# Binding a strand edge: a nanobody against a DUF3224 family protein

The site on this DUF3224 family protein poses a mixed chemical problem. Much of it is a β-strand on which greasy side chains are interspersed with acidic and basic ones. A binder has to satisfy the strand's backbone hydrogen bonds and cover its nonpolar patches without stranding a charge away from water. Every structure and binding change described here is a computational prediction, not an observation.

The target sequence: MLAFGTVKLKGMDEKFDQNTGLTRSLVNHRYNGDIDAEARFECLTYAPCANTASFVGLEYLSGRIGGRTGGFILQHVGSIKAGRYESTLNVLSGSGTGDLAGIRGHGCTTWDGGAEQSSQVLLEYTFE

The starting nanobody: QVQLQESGGGLVQAGGSLRLSCAASGRTIYDYAMGWFRQAPGKEREFVAAISRAGLFAKYVDSVKGRFTISRDNSKNTVYLEMNSLKPEDTAVYYCGAITYVSFSNVKPEDVDYWGQGTQVTVSS

A model of the two together, with the target as the first chain:
């Protein structure tokens, strides 16, 4: 099954740690489209120079995908380069709740630095 | 220790536009969330706008939404405030600030770790 949608940043806390050079962020997301959900993304970011960063994080989504209601966790591994944001996504096995119990999947997000603070998401998913 | 220097202030008629710049030295601004604050005579310094480290999220005080835009160019170590449709109540000294820890739900002057020297903006009616 394929889900296509958009992701907007709705809120953020961020803290830079000068001892490690890492930034810890808590980000609120809103998914729209085939994924219709509120989400909370916790990530660590390392930025070795201007406009270049690597990040990892876990995102809890609560809402609806393809007409099924529940929650699940997406793992993100991604980068920011020259204002472009992209990540690889994996659904964490066993994280599905409600009608999303047994969800598995993988996908990606991209954002090209346009004026809208919105990225595109594509998720391929199945149920066990 | 980052040093911040604002520029671009001046006198402008109501309805006009200004672009403020905040140039940083000593350290890259990519380590910080960046904010603009303002202080009118006889008033406390207030939050105007803030932008996250990567530039992916920005927050504004309600009175400037739709008129002001914060942006950053980390390669130039500079933060900007584009001010359009200026009103006499926008008259103030504008300060840029660097913030190590920010909660965008409530950005306050007390959150700022390093301040610039300020630039005067005067809007005549």
């Amino acid at each position: 099954m394929l889900a296509f949608g958009t992701v907007k940043l709705k809120g953020m806390d961020e803290k830079f740690d000068q001892n490690t050079g890492l930034t810890r962020s808590l980000v609120n997301h809103r998914y729209n489209g085939d994924i219709d959900a509120e989400a909370r993304f916790e990530c660590l970011t390392y930025a070795p120079c201007a406009n270049t960063a690597s990040f990892v994080g876990l995102e809890y989504l609560s809402g609806r995908i393809g007409g099924r209601t529940g929650g699940f966790i997406l793992q993100h591994v991604g980068s920011i380069k020259a204002g472009r944001y992209e990540s690889t996504l994996n659904v964490l096995s066993g994280s599905g709740t409600g009608d999303l119990a047994g969800i598995r999947g993988h996908g990606c997000t991209t954002w090209d630095g346009g004026a809208e603070q919105s990225s595109q998401v594509l998720l391929e998913y199945t149920f066990e | 220790q980052v040093q911040l220097q604002e520029s671009g202030g001046g006198l402008v008629q109501a309805g006009g536009s200004l672009r403020l710049s905040c140039a940083a030295s000593g350290r890259t601004i990519y380590d910080y969330a960046m904010g603009w604050f303002r202080q009118a005579p006889g008033k406390e310094r207030e939050f105007v706008a803030a932008i996250s480290r990567a530039g992916l999220f920005a927050k504004y005080v309600d009175s400037v939404k739709g008129r002001f835009t914060i942006s950053r160019d980390n390669s130039k170590n500079t933060v900007y405030l584009e001010m359009n449709s200026l009103k006499p109540e926008d008259t103030a000294v504008y300060y840029c600030g660097a913030i190590t820890y920010v909660s965008f739900s409530n950005v306050k002057p007390e959150d700022v770790d390093y301040w610039g020297q300020g630039t005067q903006v005067t809007v005549s009616s």

Numbering runs sequentially along each chain and follows no antibody scheme. In the starting model, the binder's CDR3 pairs with the target strand, backbone to backbone: Thr100 with target Phe16, Val102 with target Glu14, and Phe104 with target Met12. CDR1 and CDR2 add side-chain contacts around this pairing. In each round, a script makes one or more swaps in the incumbent, the best design so far, and the variant is compared with it.

## The paired strand and its flanks

Round 1 changes binder Asp31 to Ser, Gly55 to Tyr and Phe104 to Thr. Asp31, in CDR1, rests on target Phe16, while Gly55, in CDR2, has no steady partner. Phe104 packs against target Met12 as well as pairing with its backbone. Together the swaps are predicted to strongly disfavor complex formation. The variant cannot be placed reliably on the target, so there are no new contacts to read. Losing the ring at 104 and putting bulk in place of a glycine are both plausible costs, but they cannot be separated.

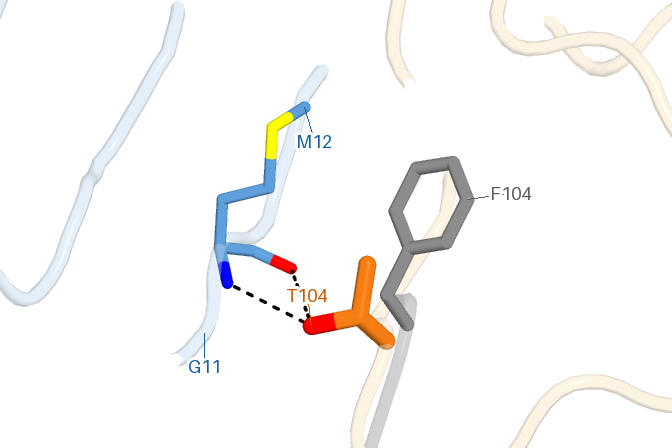
Binder Phe104 to Thr beside target Gly11 and Met12, with the old side chain in gray, the new one in orange and target residues in blue. Throughout, dashed lines are the polar contacts of just the one model drawn; some don't hold up in repeat predictions, and the text doesn't count them.

Round 2 swaps binder Tyr101 to Glu in CDR3, where the tyrosine lies against target Lys15. The modelled interaction benefits, and this variant becomes the incumbent. Glutamate keeps the packing and adds a salt bridge to Lys15. A lysine offers both a hydrocarbon stem and a charged tip, and the gain probably comes from engaging both.

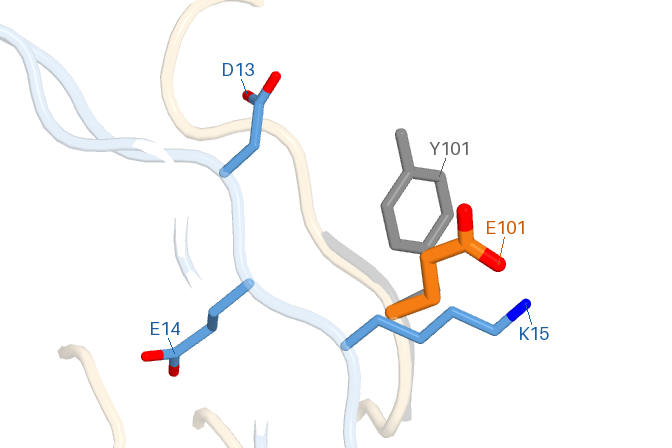
Binder Tyr101 to Glu, with target Asp13, Glu14 and Lys15.

Round 3 takes binder Tyr30 to Ser. In the incumbent, this CDR1 ring sits on Cys49 and Ala50 in a target loop. Introducing serine leaves the predicted affinity about the same, and the incumbent stays. Serine makes no lasting contact, which suggests that the ring's peripheral packing is worth little in this design.

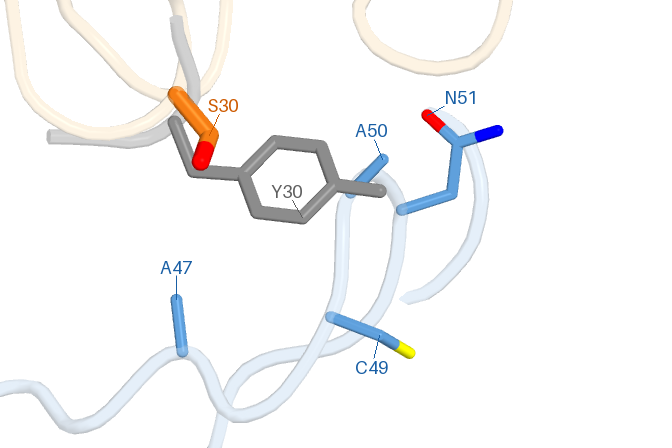
Binder Tyr30 to Ser, with target Ala47, Cys49, Ala50 and Asn51.

## Around target Met12 and Glu14

Round 4 changes binder Ser52 to Phe. The serine, in CDR2, only grazes target Met12 and Glu14. The substitution sharply reduces computed affinity, and no dependable binding mode emerges. A light contact need not mean spare room: a phenyl ring here probably crowds the strand that CDR3 has to reach.

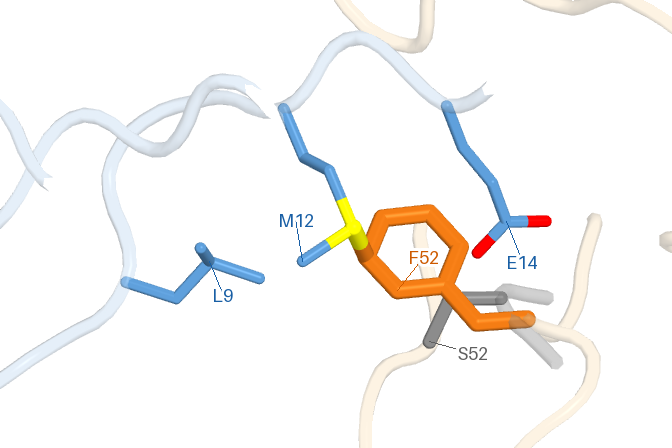
Binder Ser52 to Phe, with target Leu9, Met12 and Glu14.

Round 5 combines binder Ala33 to His, Arg53 to Leu and Phe104 to Val. Ala33, in CDR1, just reaches target Glu14. Arg53, in CDR2, packs on target Glu14 and Thr23, with a backbone hydrogen bond to the former and a further hydrogen bond to the latter. Phe104 holds target Met12 as before. In the model, this combination heavily disfavors complex formation.

The nanobody now sits differently. His33 touches target Met12 and hydrogen-bonds to Glu14. Leu53 keeps the backbone bond and packs on target Glu14, Lys15 and Thr23, but loses the Thr23 hydrogen bond. Val104 touches target Leu9 and Met12 without the backbone pairing. The new contacts apparently fail to repay what is lost, though no one swap can be blamed.

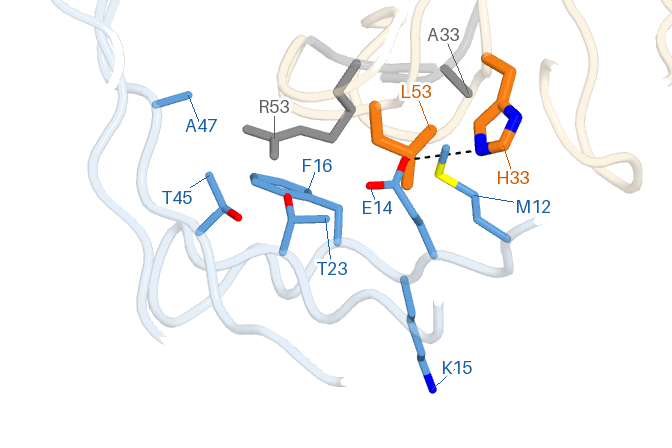
Binder Arg53 to Leu and Ala33 to His, with target residues including Met12, Glu14, Lys15 and Thr23.

Round 6 swaps only binder Phe104 to Leu, replacing the ring that covers target Met12. The predicted interaction suffers badly. Leucine keeps both the packing and the backbone bond, but the binder shifts. Its Leu56 picks up target Phe55, and its Phe57 picks up target Val27 and Phe41. Meanwhile binder Asp31 leaves target Phe16, and binder Arg53 stops packing on target Glu14 and Thr23. Hydrophobicity alone seems insufficient at 104, where the flat ring may set how the whole nanobody is seated.

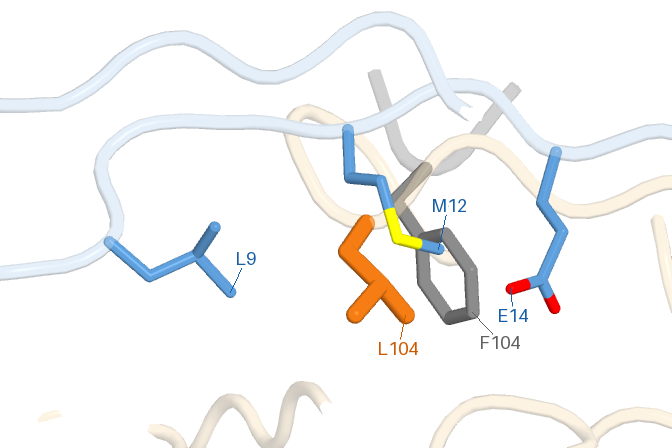
Binder Phe104 to Leu, with target Leu9, Met12 and Glu14.

Round 7 changes binder Phe104 to Trp, at the same contact with target Met12. Introducing tryptophan greatly decreases the expected affinity, and the model settles on no convincing complex. The indole is aromatic, but probably too wide to fit while the backbones stay paired.

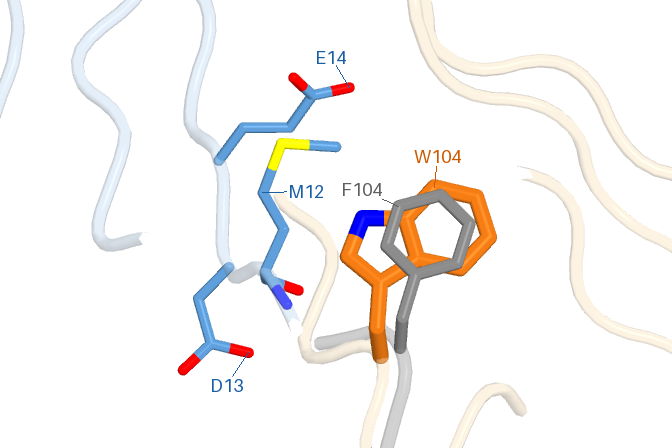
Binder Phe104 to Trp, with target Met12, Asp13 and Glu14.

## The two ends of the CDR3 pairing

Round 8 takes binder Thr100 to Glu. The threonine's contribution is its backbone bond to target Phe16. The substitution is roughly neutral for predicted affinity and is not kept. The backbone bond survives, the glutamate hydrogen-bonds to target Gln18, and binder Arg27 also settles against Gln18. Polar contacts with a loop residue like this may simply replace equally good ones with water.

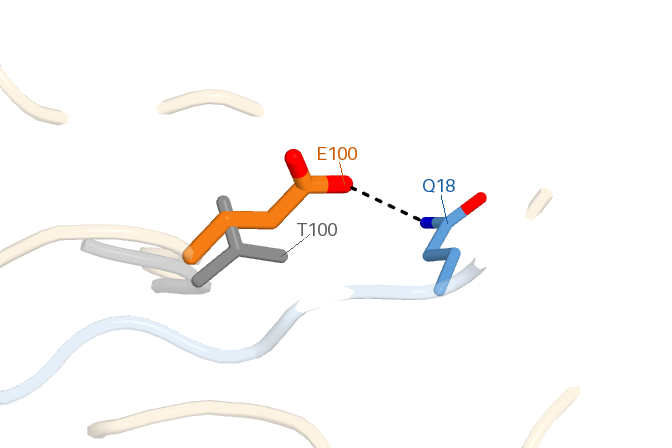
Binder Thr100 to Glu, with target Gln18.

Round 9 swaps binder Phe104 to Tyr, adding a hydroxyl to the ring on target Met12. This likely leaves complex formation about as favorable in the model, so phenylalanine stays. Tyrosine preserves the backbone bond and the Met12 packing, and also touches target Glu14. Set beside leucine and tryptophan, it suggests that the position selects for a six-membered aromatic ring.

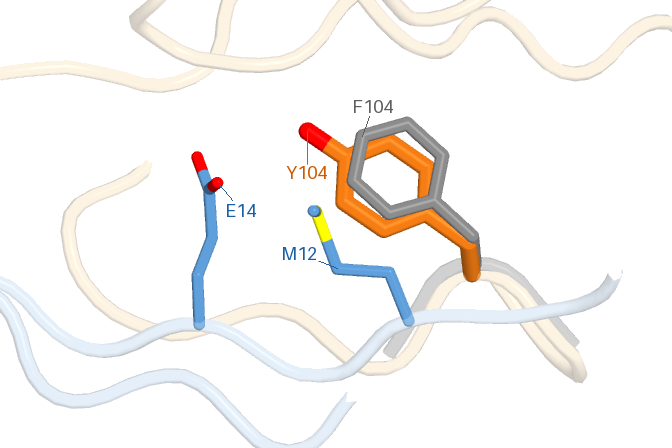
Binder Phe104 to Tyr, with target Met12 and Glu14.

## The patch around target Gly11

Round 10 changes binder Phe57 to Gln. This CDR2 ring lies across target Leu9, Lys10, Gly11 and Met12. The computed interaction suffers, and the swap is dropped. Glutamine reaches Leu9, Gly11 and Met12 but loses Lys10. A glycine leaves a flat stretch of backbone uncovered, which a ring probably suits better than a flexible amide.

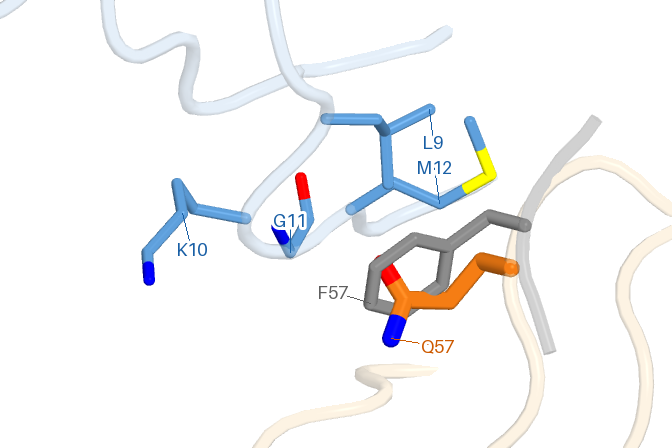
Binder Phe57 to Gln, with target Leu9, Lys10, Gly11 and Met12.

Round 11 puts a different side chain over that same stretch, binder Phe57 to Trp. Introducing it decreases the predicted affinity. Tryptophan touches the same target residues as phenylalanine, so the contacts do not explain the loss. A poorer fit of the larger ring is one possibility.

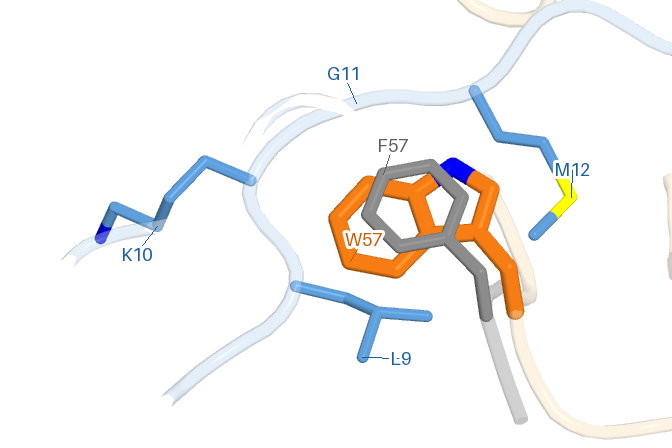
Binder Phe57 to Trp, with target Leu9, Lys10, Gly11 and Met12.

## The strand from target Met12 to Gln18

Round 12 swaps binder Ala33 to Arg, where the alanine's methyl brushes target Glu14. The substitution severely reduces modelled affinity, leaving no trustworthy docked arrangement. The charges are complementary, but there is probably no room for so long a side chain beside the paired strands.

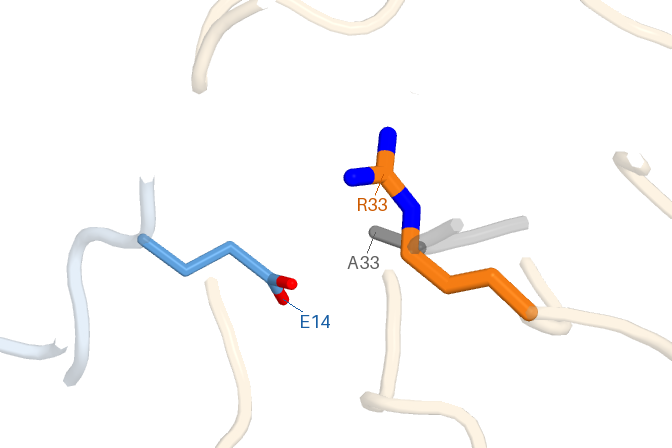
Binder Ala33 to Arg, with target Glu14.

Round 13 combines binder Arg27 to Lys, Ser52 to Ala and Phe104 to Glu. Arg27, in CDR1, lightly touches target Gln18, Ser52 skims target Met12 and Glu14, and Phe104 packs and pairs with Met12. The set is predicted to strongly disfavor complex formation, and again no reliable structure results. Glu104 is the natural suspect, since it replaces the ring with an acid near target Glu14, but the other swaps may contribute.

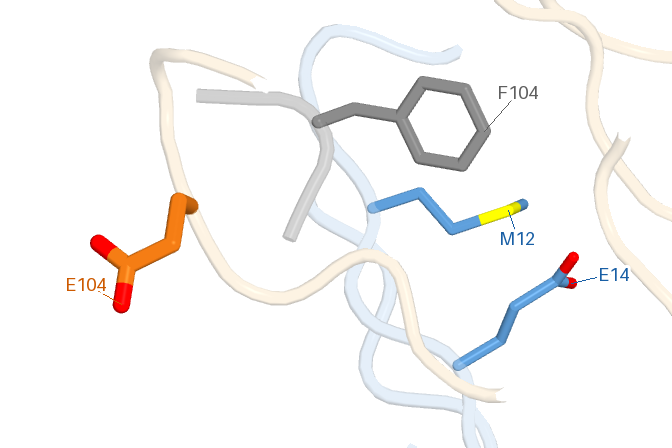
Binder Phe104 to Glu, with the variant overlaid on the earlier design's pose beside target Met12 and Glu14.

Round 14 changes binder Asp31 to Arg, Thr100 to Leu and Glu101 to Asn. Asp31 packs on target Phe16, Thr100 pairs with that residue's backbone, and Glu101 packs on and salt-bridges to target Lys15. The predicted interaction benefits greatly, and the variant becomes the incumbent with all three swaps.

Arg31 makes only glancing contact with target Phe16, while Leu100 now packs on it and keeps the backbone bond. Asn101 gives up the salt bridge, but still lies against target Lys15 and adds a hydrogen bond to the Phe16 backbone. A reasonable reading is that Phe16 is now better held, by both its ring and its main chain. The binder also sheds negative charge near the target's acidic residues. None of these swaps is tried alone, so the credit is shared.

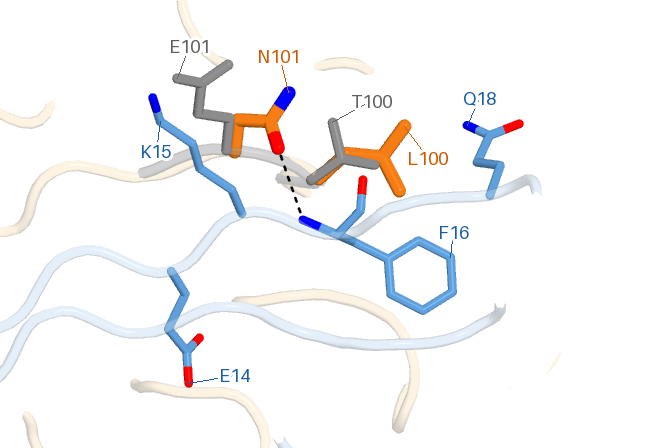
Binder Thr100 to Leu and Glu101 to Asn, with target Glu14, Lys15, Phe16 and Gln18.

## The rim and target Glu14

Round 15 combines binder Tyr30 to Leu, Ala54 to Met and Val102 to Tyr. In this incumbent, Tyr30 packs on target Ala47, Cys49 and Ala50 and hydrogen-bonds to the backbone of target Pro48. Ala54, in CDR2, grazes target Ile80, and Val102 both pairs with and packs on target Glu14. Introducing these swaps markedly decreases the computed affinity.

Leu30 keeps only target Cys49 and Ala50, while Met54 packs on target Ala53 and Ile80. Tyr102 retains the backbone bond but loses the packing on target Glu14. Binder Phe104 gains contact with target Gly11 and a backbone bond to Asp13, but binder Asn101 loses its bond to target Phe16. This hints at a distorted strand pairing, perhaps from bulk at 102, although that swap is not isolated.

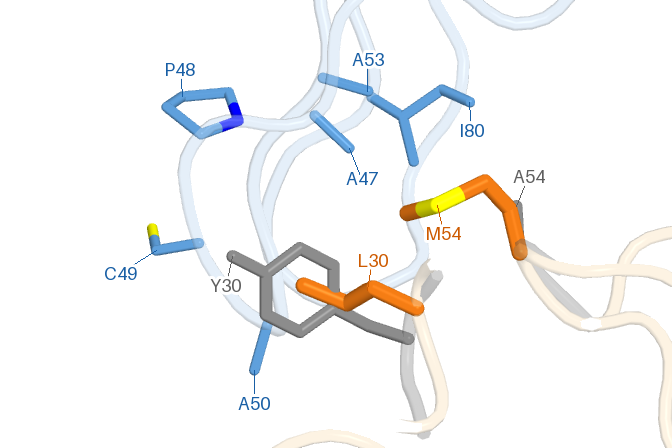
Binder Tyr30 to Leu and Ala54 to Met, with target Ala47, Pro48, Cys49, Ala50, Ala53 and Ile80.

Round 16 changes binder Ala33 to Asp, Arg53 to His and Leu56 to Tyr. Ala33 is just within reach of target Glu14. Arg53 now salt-bridges to Glu14, besides its backbone bond to it and its packing on Glu14 and target Thr23. Leu56, in CDR2, rests on target Trp111. The substitutions greatly reduce predicted affinity.

Asp33 presses a negative charge against target Glu14, and His53 hydrogen-bonds to Glu14 and touches Thr23 without the salt bridge. Tyr56 spreads over target Leu9, Tyr85 and Trp111. Binder Asn101 again loses its bond to target Phe16, and framework Asn74 comes off target Ala50. Giving Glu14 an acidic neighbor while removing its counter-charge is the likeliest cost, though the swaps cannot be judged separately.

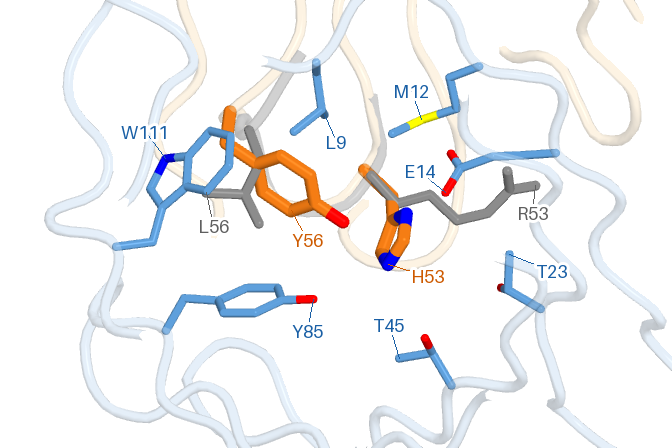
Binder Leu56 to Tyr and Arg53 to His, with target residues including Leu9, Glu14, Thr23, Tyr85 and Trp111.

## What this target wants

The best design overall comes from round 14. It differs from the start by Asp31 to Arg, Thr100 to Leu and Tyr101 to Asn, and is predicted to bind far better, with a confidently modelled interface.

Its sequence: QVQLQESGGGLVQAGGSLRLSCAASGRTIYRYAMGWFRQAPGKEREFVAAISRAGLFAKYVDSVKGRFTISRDNSKNTVYLEMNSLKPEDTAVYYCGAILNVSFSNVKPEDVDYWGQGTQVTVSS

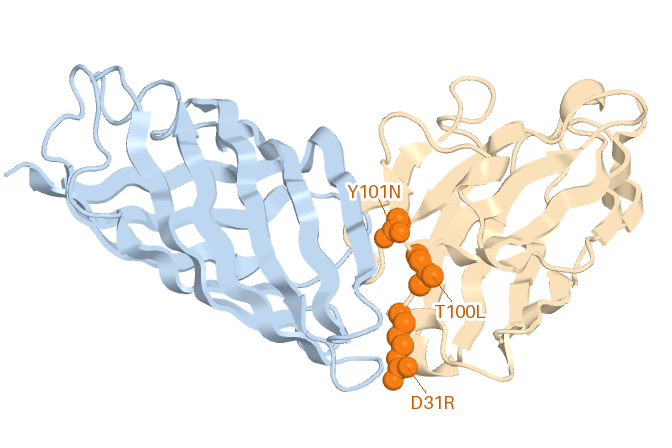
The whole final complex, with the target in pale blue, the binder in pale orange and the side chains that differ from the start as orange spheres.

The predictions favor an intact backbone pairing between binder positions 100, 102 and 104 and target Phe16, Glu14 and Met12, with binder Ser103 hydrogen-bonded to target Asp13. They favor phenylalanine or tyrosine at binder 104, and phenylalanine at binder 57 over the target's Leu9 to Met12 stretch. Binder 101 does best with a polar side chain that can lie along target Lys15 and also make a salt bridge or hydrogen bond. The strongest predicted combination has Asn there, with Leu100 against target Phe16 and Arg31 nearby.

Around target Glu14, the models favor keeping binder Ala33 and Ser52 small. Binder Arg53 and Val102 also look worth keeping, though they are only ever replaced alongside other swaps. At the rim, binder Leu56 covers target Trp111, and binder Tyr30 seems dispensable in the one design where it is changed alone.

The predictions argue against bulk at 33 or 52, against a larger or nonaromatic side chain at 57 or 104 and, more tentatively, against an acid at 33 beside target Glu14. Extra contacts at the rim do not appear to compensate for disturbing the paired strand.